Mutations in a nanobody designed against an isochorismatase-like protein

The target is an isochorismatase-like domain-containing protein from Actinomycetes, and the sequence used may cover only one domain of it. The binding site is largely helical, with adjoining loops, and mixes hydrophobic and charged side chains. All structures and binding effects described here come from computational prediction, and none has been measured.

Target sequence: MNPSTTALVNVHWQRDIVTREGAFGPFFADEVEGRDAVKHAAQALATAREQGALVVYARAAFRPGYPDLVQNCALYEQVAATQCLQEGSEGAEIIPELAPRTGEPVITHARISAFQGTELDLILRARGITHVLVTGVATNVTVEGTARDAVGLGYRTVLVADACAAADERAHDATLATFGLLGSTLNSTDLADAFTTEEIAE

Starting nanobody sequence: DVQLVESGGGLVQPGGSLRLSCAASESLFDVYTMAWYRQGPGEQRELVAVINTRGRIHYADSVKGRFTISRDNAKNMVYLLMSNLRPEDTAVYYCNRAFQRPWGQGTQVTVSS

The two are predicted to dock like this:
């Protein structure tokens, strides 16, 4: 992979989603901790920054009063019930362990995929991106949705498997298995080598 | 495709106990995080307790120390043992595979003197 045409898209590393104190913590925090997913995401982030890859964040947030929330599924009903992920709230913030730097785009979205209704594809095209690496939560929801959209838009898509978590191990593994067909997977520790490997036919 | 049936509700005095049961129609129960929710009159459905596939448990603050969630994967059952019940625990109780539709009929718990 050429770092100059690669983006690391970090999905939903937000207090409400990945911490025990957050509204979705009951479903995700144990798996995030058990996989050491934050540490692995930090490792992928450090490698991407060091190699000059584009770093992008995607976070879910809704305006006060939730005019941009559509309660068409159980996930969004839960957002409404807990009144979480409100724009400007602490719960919507990215956790300090993975904090964005100045100049790293932070995409706010109100749907499943980080591409839906956002400037993500515009940013990636403007930077000549050909490869999209994805970290985040949940593996089988926003990570998968974003990764499937990336494939459909013509990007070569890679899941950073040890930097992703779902509510259940089998749900996580099913997404990884799917990306044997739609893209590839790697672990955070292999990313530096993946950047130094020459891709003759790419 | 998994059908979930809640049972064990009823009328109970404050300080009383009830055991709720959730039966699944399929043997794939062990692949899902399971949860109990409740909905009081005119209120939104709220999370009560979660048990994941590794047996890790979370309780809402309002029920900590009074309620116990457990699962028996061999029998496709999830339980909620409720003790020291209060009038504010009055609700329809639902079990669910974390966020999935459809919701079952639930089981009514009424705590009143």
């Amino acid at each position: 992979m050429n770092p100059s045409t690669t983006a690391l898209v970090n999905v939903h590393w937000q207090r409400d989603i990945v911490t025990r104190e957050g509204a979705f913590g009951p479903f995700f925090a144990d798996e995030v901790e058990g996989r050491d997913a934050v540490k692995h995401a930090a490792q992928a982030l450090a490698t991407a920054r060091e190699q000059g890859a584009l770093v992008v964040y995607a976070r879910a947030a809704f305006r006060p009063g939730y005019p941009d929330l559509v309660q068409n599924c159980a996930l969004y009903e839960q957002v409404a019930a807990t009144q979480c992920l409100q724009e400007g709230s602490e719960g919507a913030e990215i956790i300090p362990e993975l904090a964005p730097r100045t100049g790293e785009p932070v995409i706010t979205h109100a749907r499943i995929s980080a591409f839906q209704g956002t400037e993500l594809d515009l940013i990636l095209r403007a930077r000549g991106i050909t490869h999209v690496l994805v970290t985040g939560v949940a593996t089988n929801v926003t990570v998968e949705g974003t990764a499937r959209d990336a494939v459909g838009l013509g990007y070569r898509t890679v899941l950073v498997a040890d930097a992703c978590a779902a509510a259940d191990e089998r749900a996580h593994d099913a997404t990884l298995a799917t990306f044997g067909l739609l893209g590839s997977t790697l672990n955070s520790t292999d990313l530096a080598d993946a950047f130094t490997t020459e891709e003759i036919a790419e | 495709d998994v059908q979930l049936v809640e049972s064990g509700g009823g009328l109970v005095q404050p300080g009383g106990s009830l055991r709720l049961s959730c039966a699944a129609s399929e043997s794939l129960f062990d692949v899902y995080t399971m949860a109990w929710y409740r909905q009081g009159p005119g209120e939104q459905r709220e999370l009560v307790a979660v048990i994941n596939t590794r047996g890790r448990i979370h309780y809402a603050d309002s029920v900590k120390g009074r309620f116990t969630i457990s699962r028996d994967n061999a029998k496709n059952m999830v339980y909620l043992l409720m003790s020291n019940l209060r009038p504010e625990d009055t609700a329809v109780y639902y079990c669910n595979r974390a966020f999935q539709r459809p919701w079952g009929q639930g089981t009514q718990v009424t705590v009143s003197s």

Both chains are numbered sequentially, without an antibody numbering scheme. Each round mutates the baseline, meaning the best design so far. The residues being mutated always belong to the nanobody.

Round 1 combines Val31 to Phe in CDR1, Asn52 to Thr in CDR2 and Phe99 to Leu in CDR3, and predicted affinity increases. Phe31 lies against target Arg170, as valine did. Asn52 only grazed the target, whereas Thr52 packs against and hydrogen-bonds to target Asp30. Leu99 keeps target Phe24, Phe27 and Gln78 as neighbors and trades Ala74 for Phe28, suggesting that a branched aliphatic side chain suits this aromatic cluster. Elsewhere, nanobody Thr33 gains a hydrogen bond to the backbone of target Ala167, while nanobody Arg54 gains packing but loses its salt bridge to target Glu169. The credit cannot be divided, and all three mutations enter the baseline.

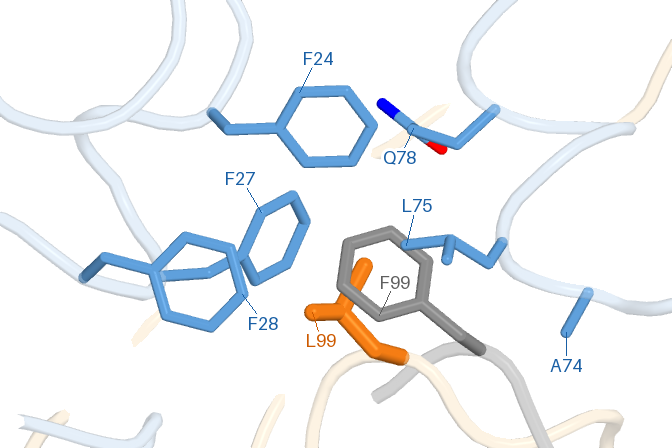
Phe99 to Leu beside target Phe24, Phe27, Phe28 and Gln78, with the old side chain in gray, the new one in orange and target residues in blue. These views use one predicted model apiece and draw its polar contacts as dashes; the text goes by what most predictions agree on, which may be fewer bonds.

With Thr53 to Ser, Ile57 to Leu and Gln100 to Glu, round 2 ranks better. Ser53 in CDR2 hydrogen-bonds to target Glu31, which threonine hardly reached, perhaps because a hydroxyl without a neighboring methyl is easier to orient. Position 57 makes no lasting contact before or after, and position 100 gives up a faint touch on target Ala74. Nanobody Arg101 also leaves target Cys73. The new hydrogen bond is the visible gain, though it is not tested alone, and all three mutations are kept.

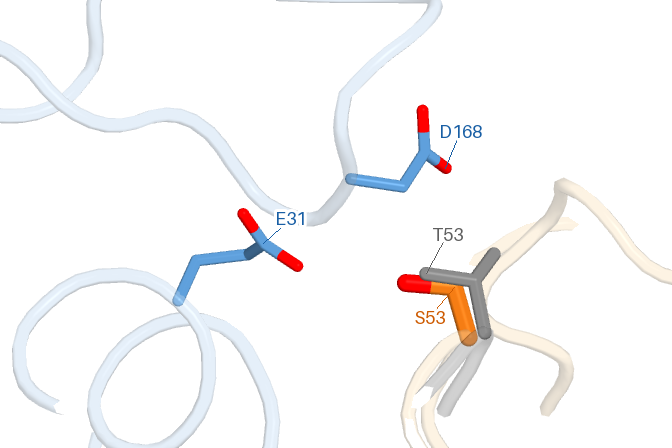
Thr53 to Ser, with target Glu31 and Asp168.

Round 3 makes one mutation in CDR3, Arg101 to Asn, and computed binding goes up. The arginine, which began with a salt bridge to target Glu77, by now only brushes Glu77 and Ala74. Asparagine packs against target Cys73 and Ala74 and hydrogen-bonds to the Ala74 backbone. A short amide appears to fit here better than a long, loosely engaged charge, and Asn101 is carried forward.

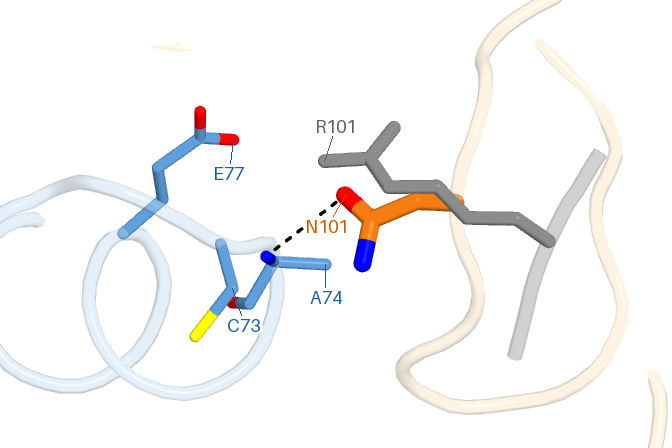
Arg101 to Asn, with target Cys73, Ala74 and Glu77.

In round 4, His58 to Tyr in CDR2 leaves predicted affinity about the same. Either ring rests on target Pro26, a common pairing of an aromatic face with proline, while nanobody Asn101 loses its packing against target Ala74. The baseline keeps histidine.

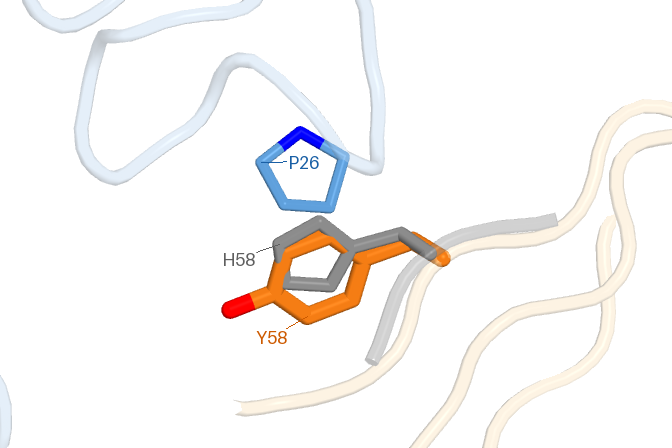
His58 to Tyr, with target Pro26.

Round 5 pairs Val50 to Tyr with Thr52 to Tyr and ranks far worse. The variant cannot be placed reliably on the target, so its contacts are unknown. In the baseline, Val50 lies against target Pro26 and Thr52 bonds to target Asp30. Two large rings probably crowd this close-fitting part of CDR2, and both are discarded.

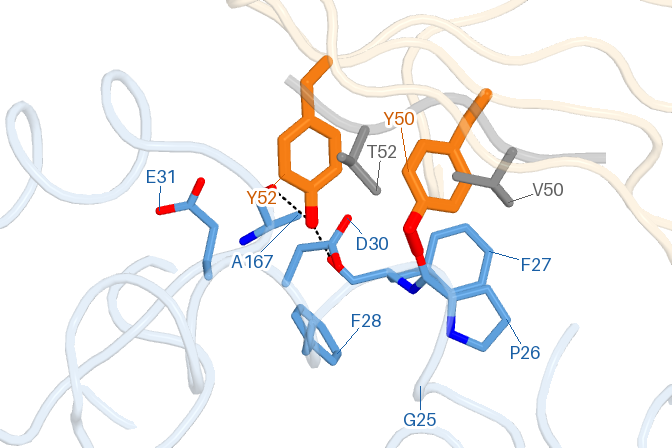
Val50 to Tyr and Thr52 to Tyr, with target Pro26, Phe27 and Asp30.

Round 6 introduces Phe31 to His, Thr33 to Arg and Arg54 to Lys, and computed binding goes down sharply, with no dependable model of the complex. Phe31 has only a marginal contact at this stage, but Thr33 hydrogen-bonds to target Ala167 and Asp168, and Arg54 packs along target Asp30, Glu31 and Gly34 with a salt bridge to Glu31. Arginine may be too long for position 33, and lysine keeps the charge at 54 but lacks the flat guanidinium group. The baseline stands.

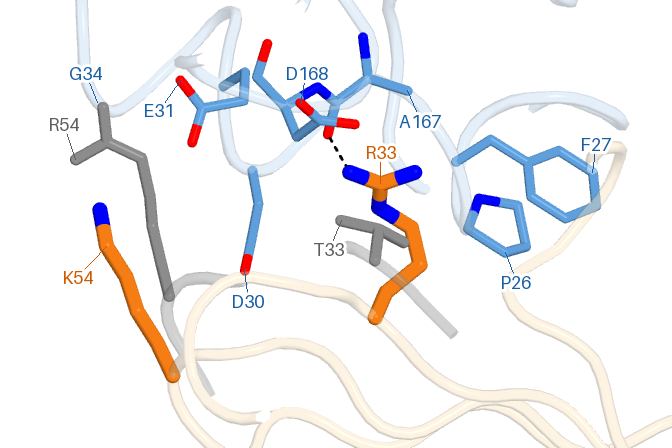
Thr33 to Arg and Arg54 to Lys, with target Asp30, Glu31, Ala167 and Asp168.

For round 7, the nanobody takes Asp30 to Arg, Arg56 to Tyr and His58 to Tyr, and predicted affinity increases. Arg56 formed a salt bridge with target Asp30 but also sat near the like charge of target Arg20. Tyr56 packs against both, giving up the bridge and plausibly relieving repulsion. Tyr58 stays on target Pro26, nanobody position 30 has no steady partner either way, and nanobody Ser53 loses its hydrogen bond. Since Tyr58 was neutral alone, Tyr56 is the likeliest contributor, although the charge reversal at 30 could matter. All three are retained.

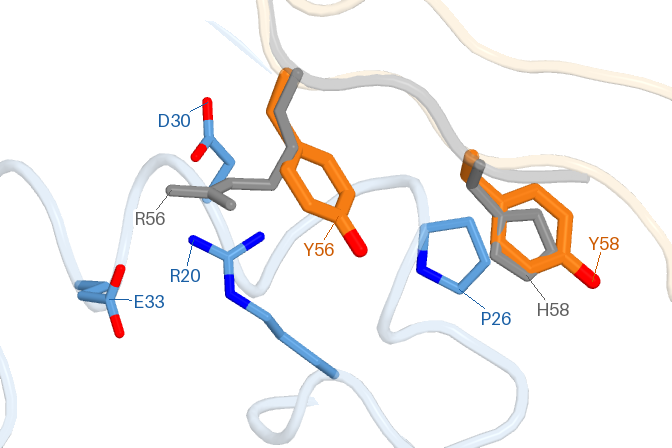
Arg56 to Tyr and His58 to Tyr, with target Arg20, Pro26 and Asp30.

Round 8, with Tyr56 to Asp, Tyr58 to Ile and Leu99 to Arg, ranks much worse and yields no trustworthy binding geometry. Aspartate would bring a negative charge near target Asp30, and isoleucine removes the ring from target Pro26. Arginine would put a charge where Leu99 nestles among target Phe24, Phe27, Phe28, Leu75 and Gln78. Any of these could be costly, and none is kept.

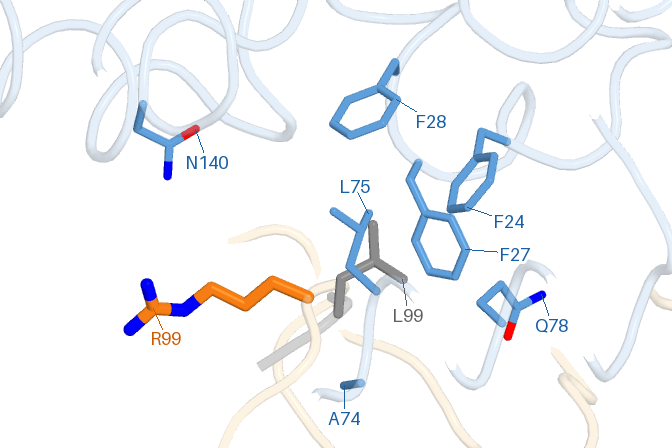
Leu99 to Arg, laid onto the earlier design's pose, with target Phe24, Phe27, Phe28 and Leu75.

Round 9 tests Ala98 to His alone, and predicted affinity decreases steeply. Histidine keeps alanine's contact with target Phe27 and adds Ala167. However, nanobody Leu99 loses target Phe28, and nanobody Asn101 loses its hydrogen bond to target Ala74. The larger side chain seems to displace the rest of CDR3, so the added contact comes at its neighbors' expense. Ala98 stays.

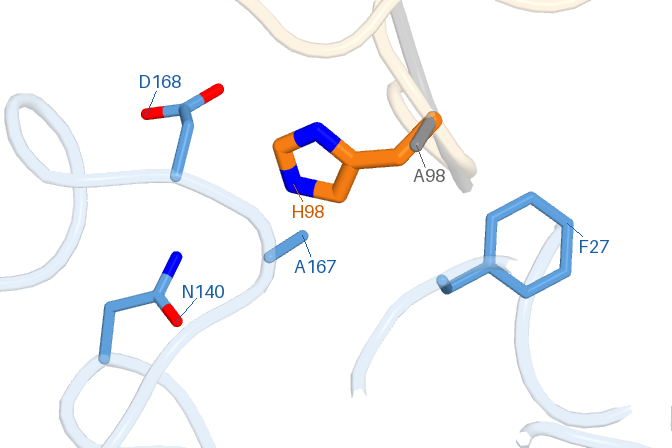
Ala98 to His, with target Phe27 and Ala167.

After Ser53 to Arg, Tyr56 to Gln and Arg97 to Asn in round 10, computed binding goes down markedly. Arg53 makes salt bridges to target Glu31 and Glu169, which serine barely reached, but also approaches the positive target Arg35. Gln56 keeps tyrosine's partners. Asn97 in CDR3 forfeits the salt bridge to target Asp168, and nanobody Glu100 now lies near that acid. Despite some new packing elsewhere, nanobody Thr33 loses its bond to Asp168, and Leu99 loses target Phe24 and Phe28. The new bridges apparently do not offset these losses, and the variant is dropped.

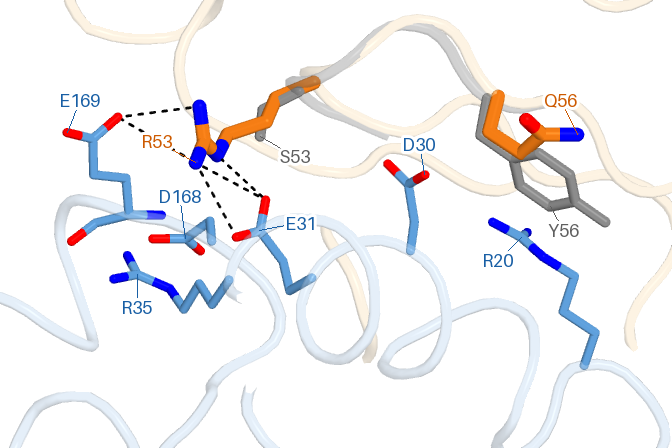
Ser53 to Arg and Tyr56 to Gln, with target Arg20, Asp30, Glu31, Arg35 and Glu169.

Round 11 restores two starting residues through Ser53 to Thr and Tyr56 to Arg, and it ranks far worse. Threonine, like serine in this baseline, only skims the target. Arg56 regains its salt bridge to target Asp30 along with its proximity to target Arg20, and nanobody Trp103 leaves target Ala74. This agrees with round 7 in favoring an uncharged ring at 56, though position 53 may share the cost. The baseline is unchanged.

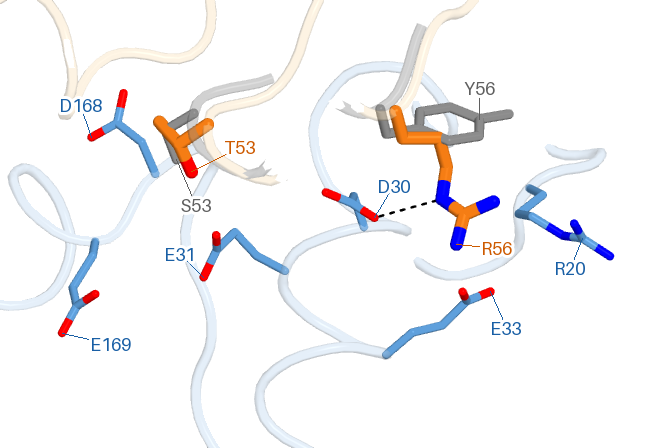
Ser53 to Thr and Tyr56 to Arg, with target Arg20, Asp30 and Glu31.

Ala35 to Ile, Val50 to Trp and Tyr56 to Gln make up round 12, in which predicted affinity decreases greatly and the placement of the nanobody becomes uncertain. Ala35 in CDR1 just reaches target Phe27 and Val50 meets target Pro26, so enlarging both may overfill the space around these residues. Glutamine also removes the ring beside target Arg20. None is adopted.

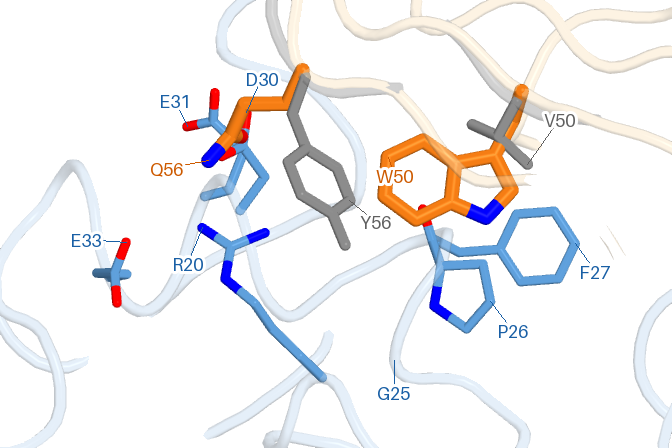
Val50 to Trp and Tyr56 to Gln, laid onto the earlier design's pose, with target Arg20, Pro26, Phe27 and Asp30.

In round 13, Tyr56 to Leu with Leu99 to Met ranks far worse, again without a reliable complex. Both replacements are hydrophobic, but leucine lacks tyrosine's flat face for target Arg20 and Asp30, and methionine is more flexible than the leucine it replaces in the phenylalanine cluster. Shape may therefore matter as well as hydrophobicity. Both are set aside.

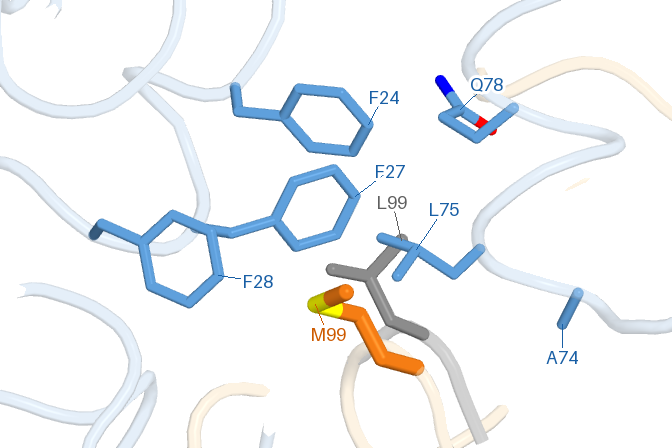
Leu99 to Met, with target Phe24, Phe27, Phe28 and Leu75.

Round 14 applies Tyr32 to Val, Thr33 to Pro and Ala98 to Val, and computed binding goes down a long way. Position 32 shifts from target Arg170 to Asp168. Proline, with neither a hydroxyl nor a backbone NH, touches target Ala167 but loses threonine's hydrogen bonds. Val98 still meets target Phe27, yet Asn101 loses its hydrogen bond, as it did with histidine at 98. In the nanobody framework, Tyr37 leaves target Phe27 and Arg45 loses its salt bridge to target Glu77. The disruption is widespread, and the mutations are rejected.

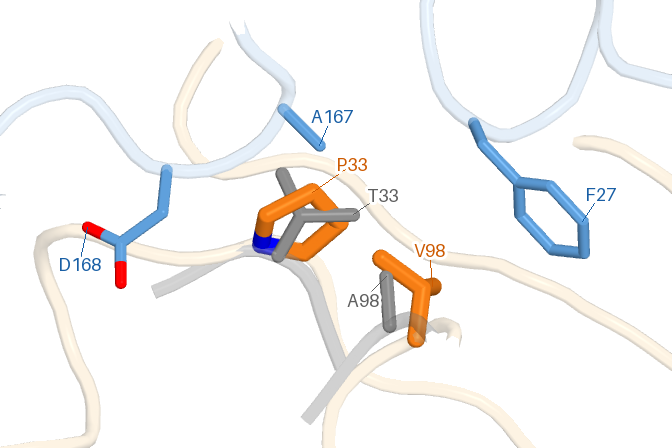
Thr33 to Pro and Ala98 to Val, with target Phe27, Ala167 and Asp168.

With Tyr58 to Ile and Leu99 to Ala in round 15, predicted affinity decreases substantially, and no convincing bound arrangement emerges. Alanine is probably too short to fill leucine's place in the target's aromatic cluster, while target Pro26 again loses its ring partner. The baseline keeps Tyr58 and Leu99.

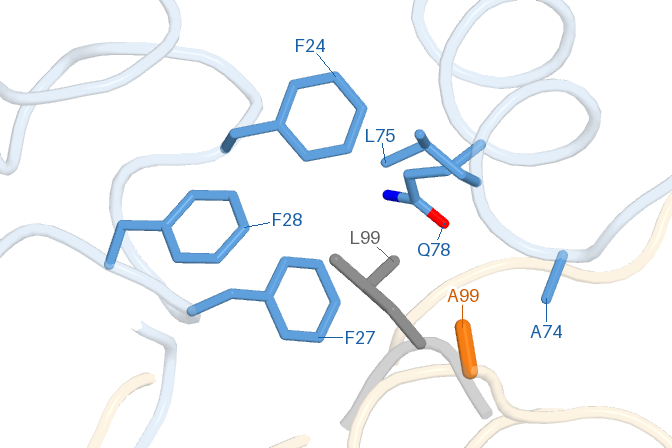
Leu99 to Ala, laid onto the earlier design's pose, with target Phe24, Phe27, Phe28 and Leu75.

Round 16 joins Val50 to Leu with Tyr56 to His and ranks much worse. Leu50 adds target Phe27 to its contact with Pro26, and His56 keeps tyrosine's partners while adding a hydrogen bond to target Arg20. These local gains do not explain the result. Farther away, nanobody Asn101 and Trp103 lose a hydrogen bond and a packing contact with target Ala74, so extra bulk at 50 may tilt the nanobody. Neither mutation is kept.

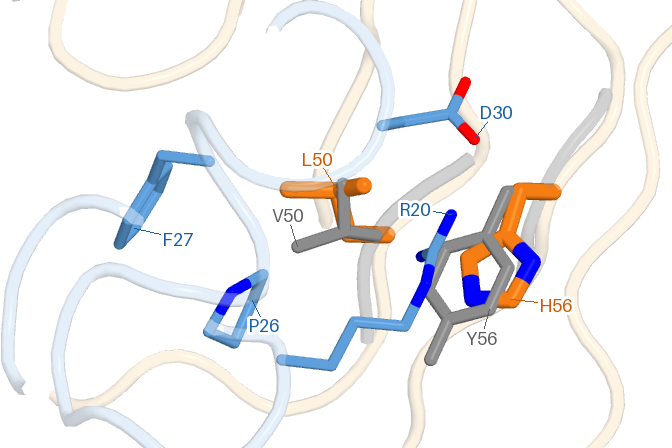
Val50 to Leu and Tyr56 to His, with target Arg20, Pro26, Phe27 and Asp30.

Round 17 changes CDR1 with Leu28 to Glu and Phe29 to Leu, and computed binding goes up. Position 28 gives up its packing against target Arg170, and neither new residue touches the target steadily. Elsewhere, nanobody Thr33 gains packing with target Ala167, and Val50 with target Phe27. The benefit may be indirect, through the shape of the loop, but the contacts leave the cause open. Both mutations are kept.

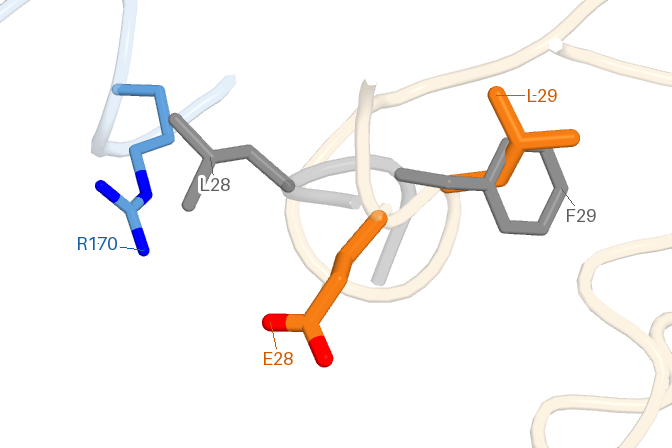
Leu28 to Glu and Phe29 to Leu, with target Arg170.

The round 17 design is the best overall. It combines the mutations of rounds 1, 2, 3, 7 and 17, ranks far better than the starting nanobody, and has a confidently predicted interface.

Final nanobody sequence: DVQLVESGGGLVQPGGSLRLSCAASESELRFYTMAWYRQGPGEQRELVAVITSRGYLYYADSVKGRFTISRDNAKNMVYLLMSNLRPEDTAVYYCNRALENPWGQGTQVTVSS

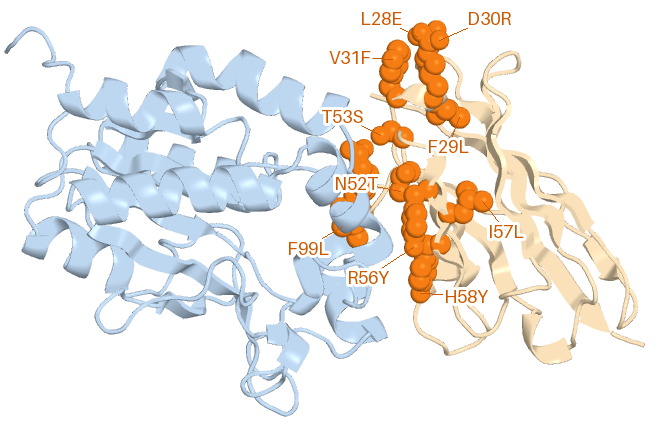
The final complex, with the target in pale blue, the nanobody in pale orange and side chains that differ from the start as orange spheres.

The predictions favor a binder that covers the target's hydrophobic patch without crowding it. Nanobody Leu99 fits among target Phe24, Phe27, Phe28 and Leu75, while nanobody Tyr37, Leu47, Val50 and Ala98 surround target Phe27. Position 58 suits a histidine or tyrosine ring on target Pro26, and position 56 suits tyrosine across target Arg20 and Asp30.

Around this core, the models favor short polar side chains: Thr33 for target Ala167 and Asp168, Thr52 for target Asp30, Ser53 for target Glu31 and Asn101 for the target's Ala74 backbone. Nanobody Arg45, Arg54 and Arg97 pair with target Glu77, Glu31 and Asp168, respectively, and the rings of nanobody Phe31 and Tyr32 lie against target Arg170.

The predictions argue against enlarging Ala98 or Val50, replacing Thr33, Tyr56 or Leu99, and placing a positive charge near target Arg20 or Arg35. Only the warning at 98 rests on a single mutation, and the others are inferred from combinations. Throughout, a new local contact appears to be worth little if it loosens the rest of the interface.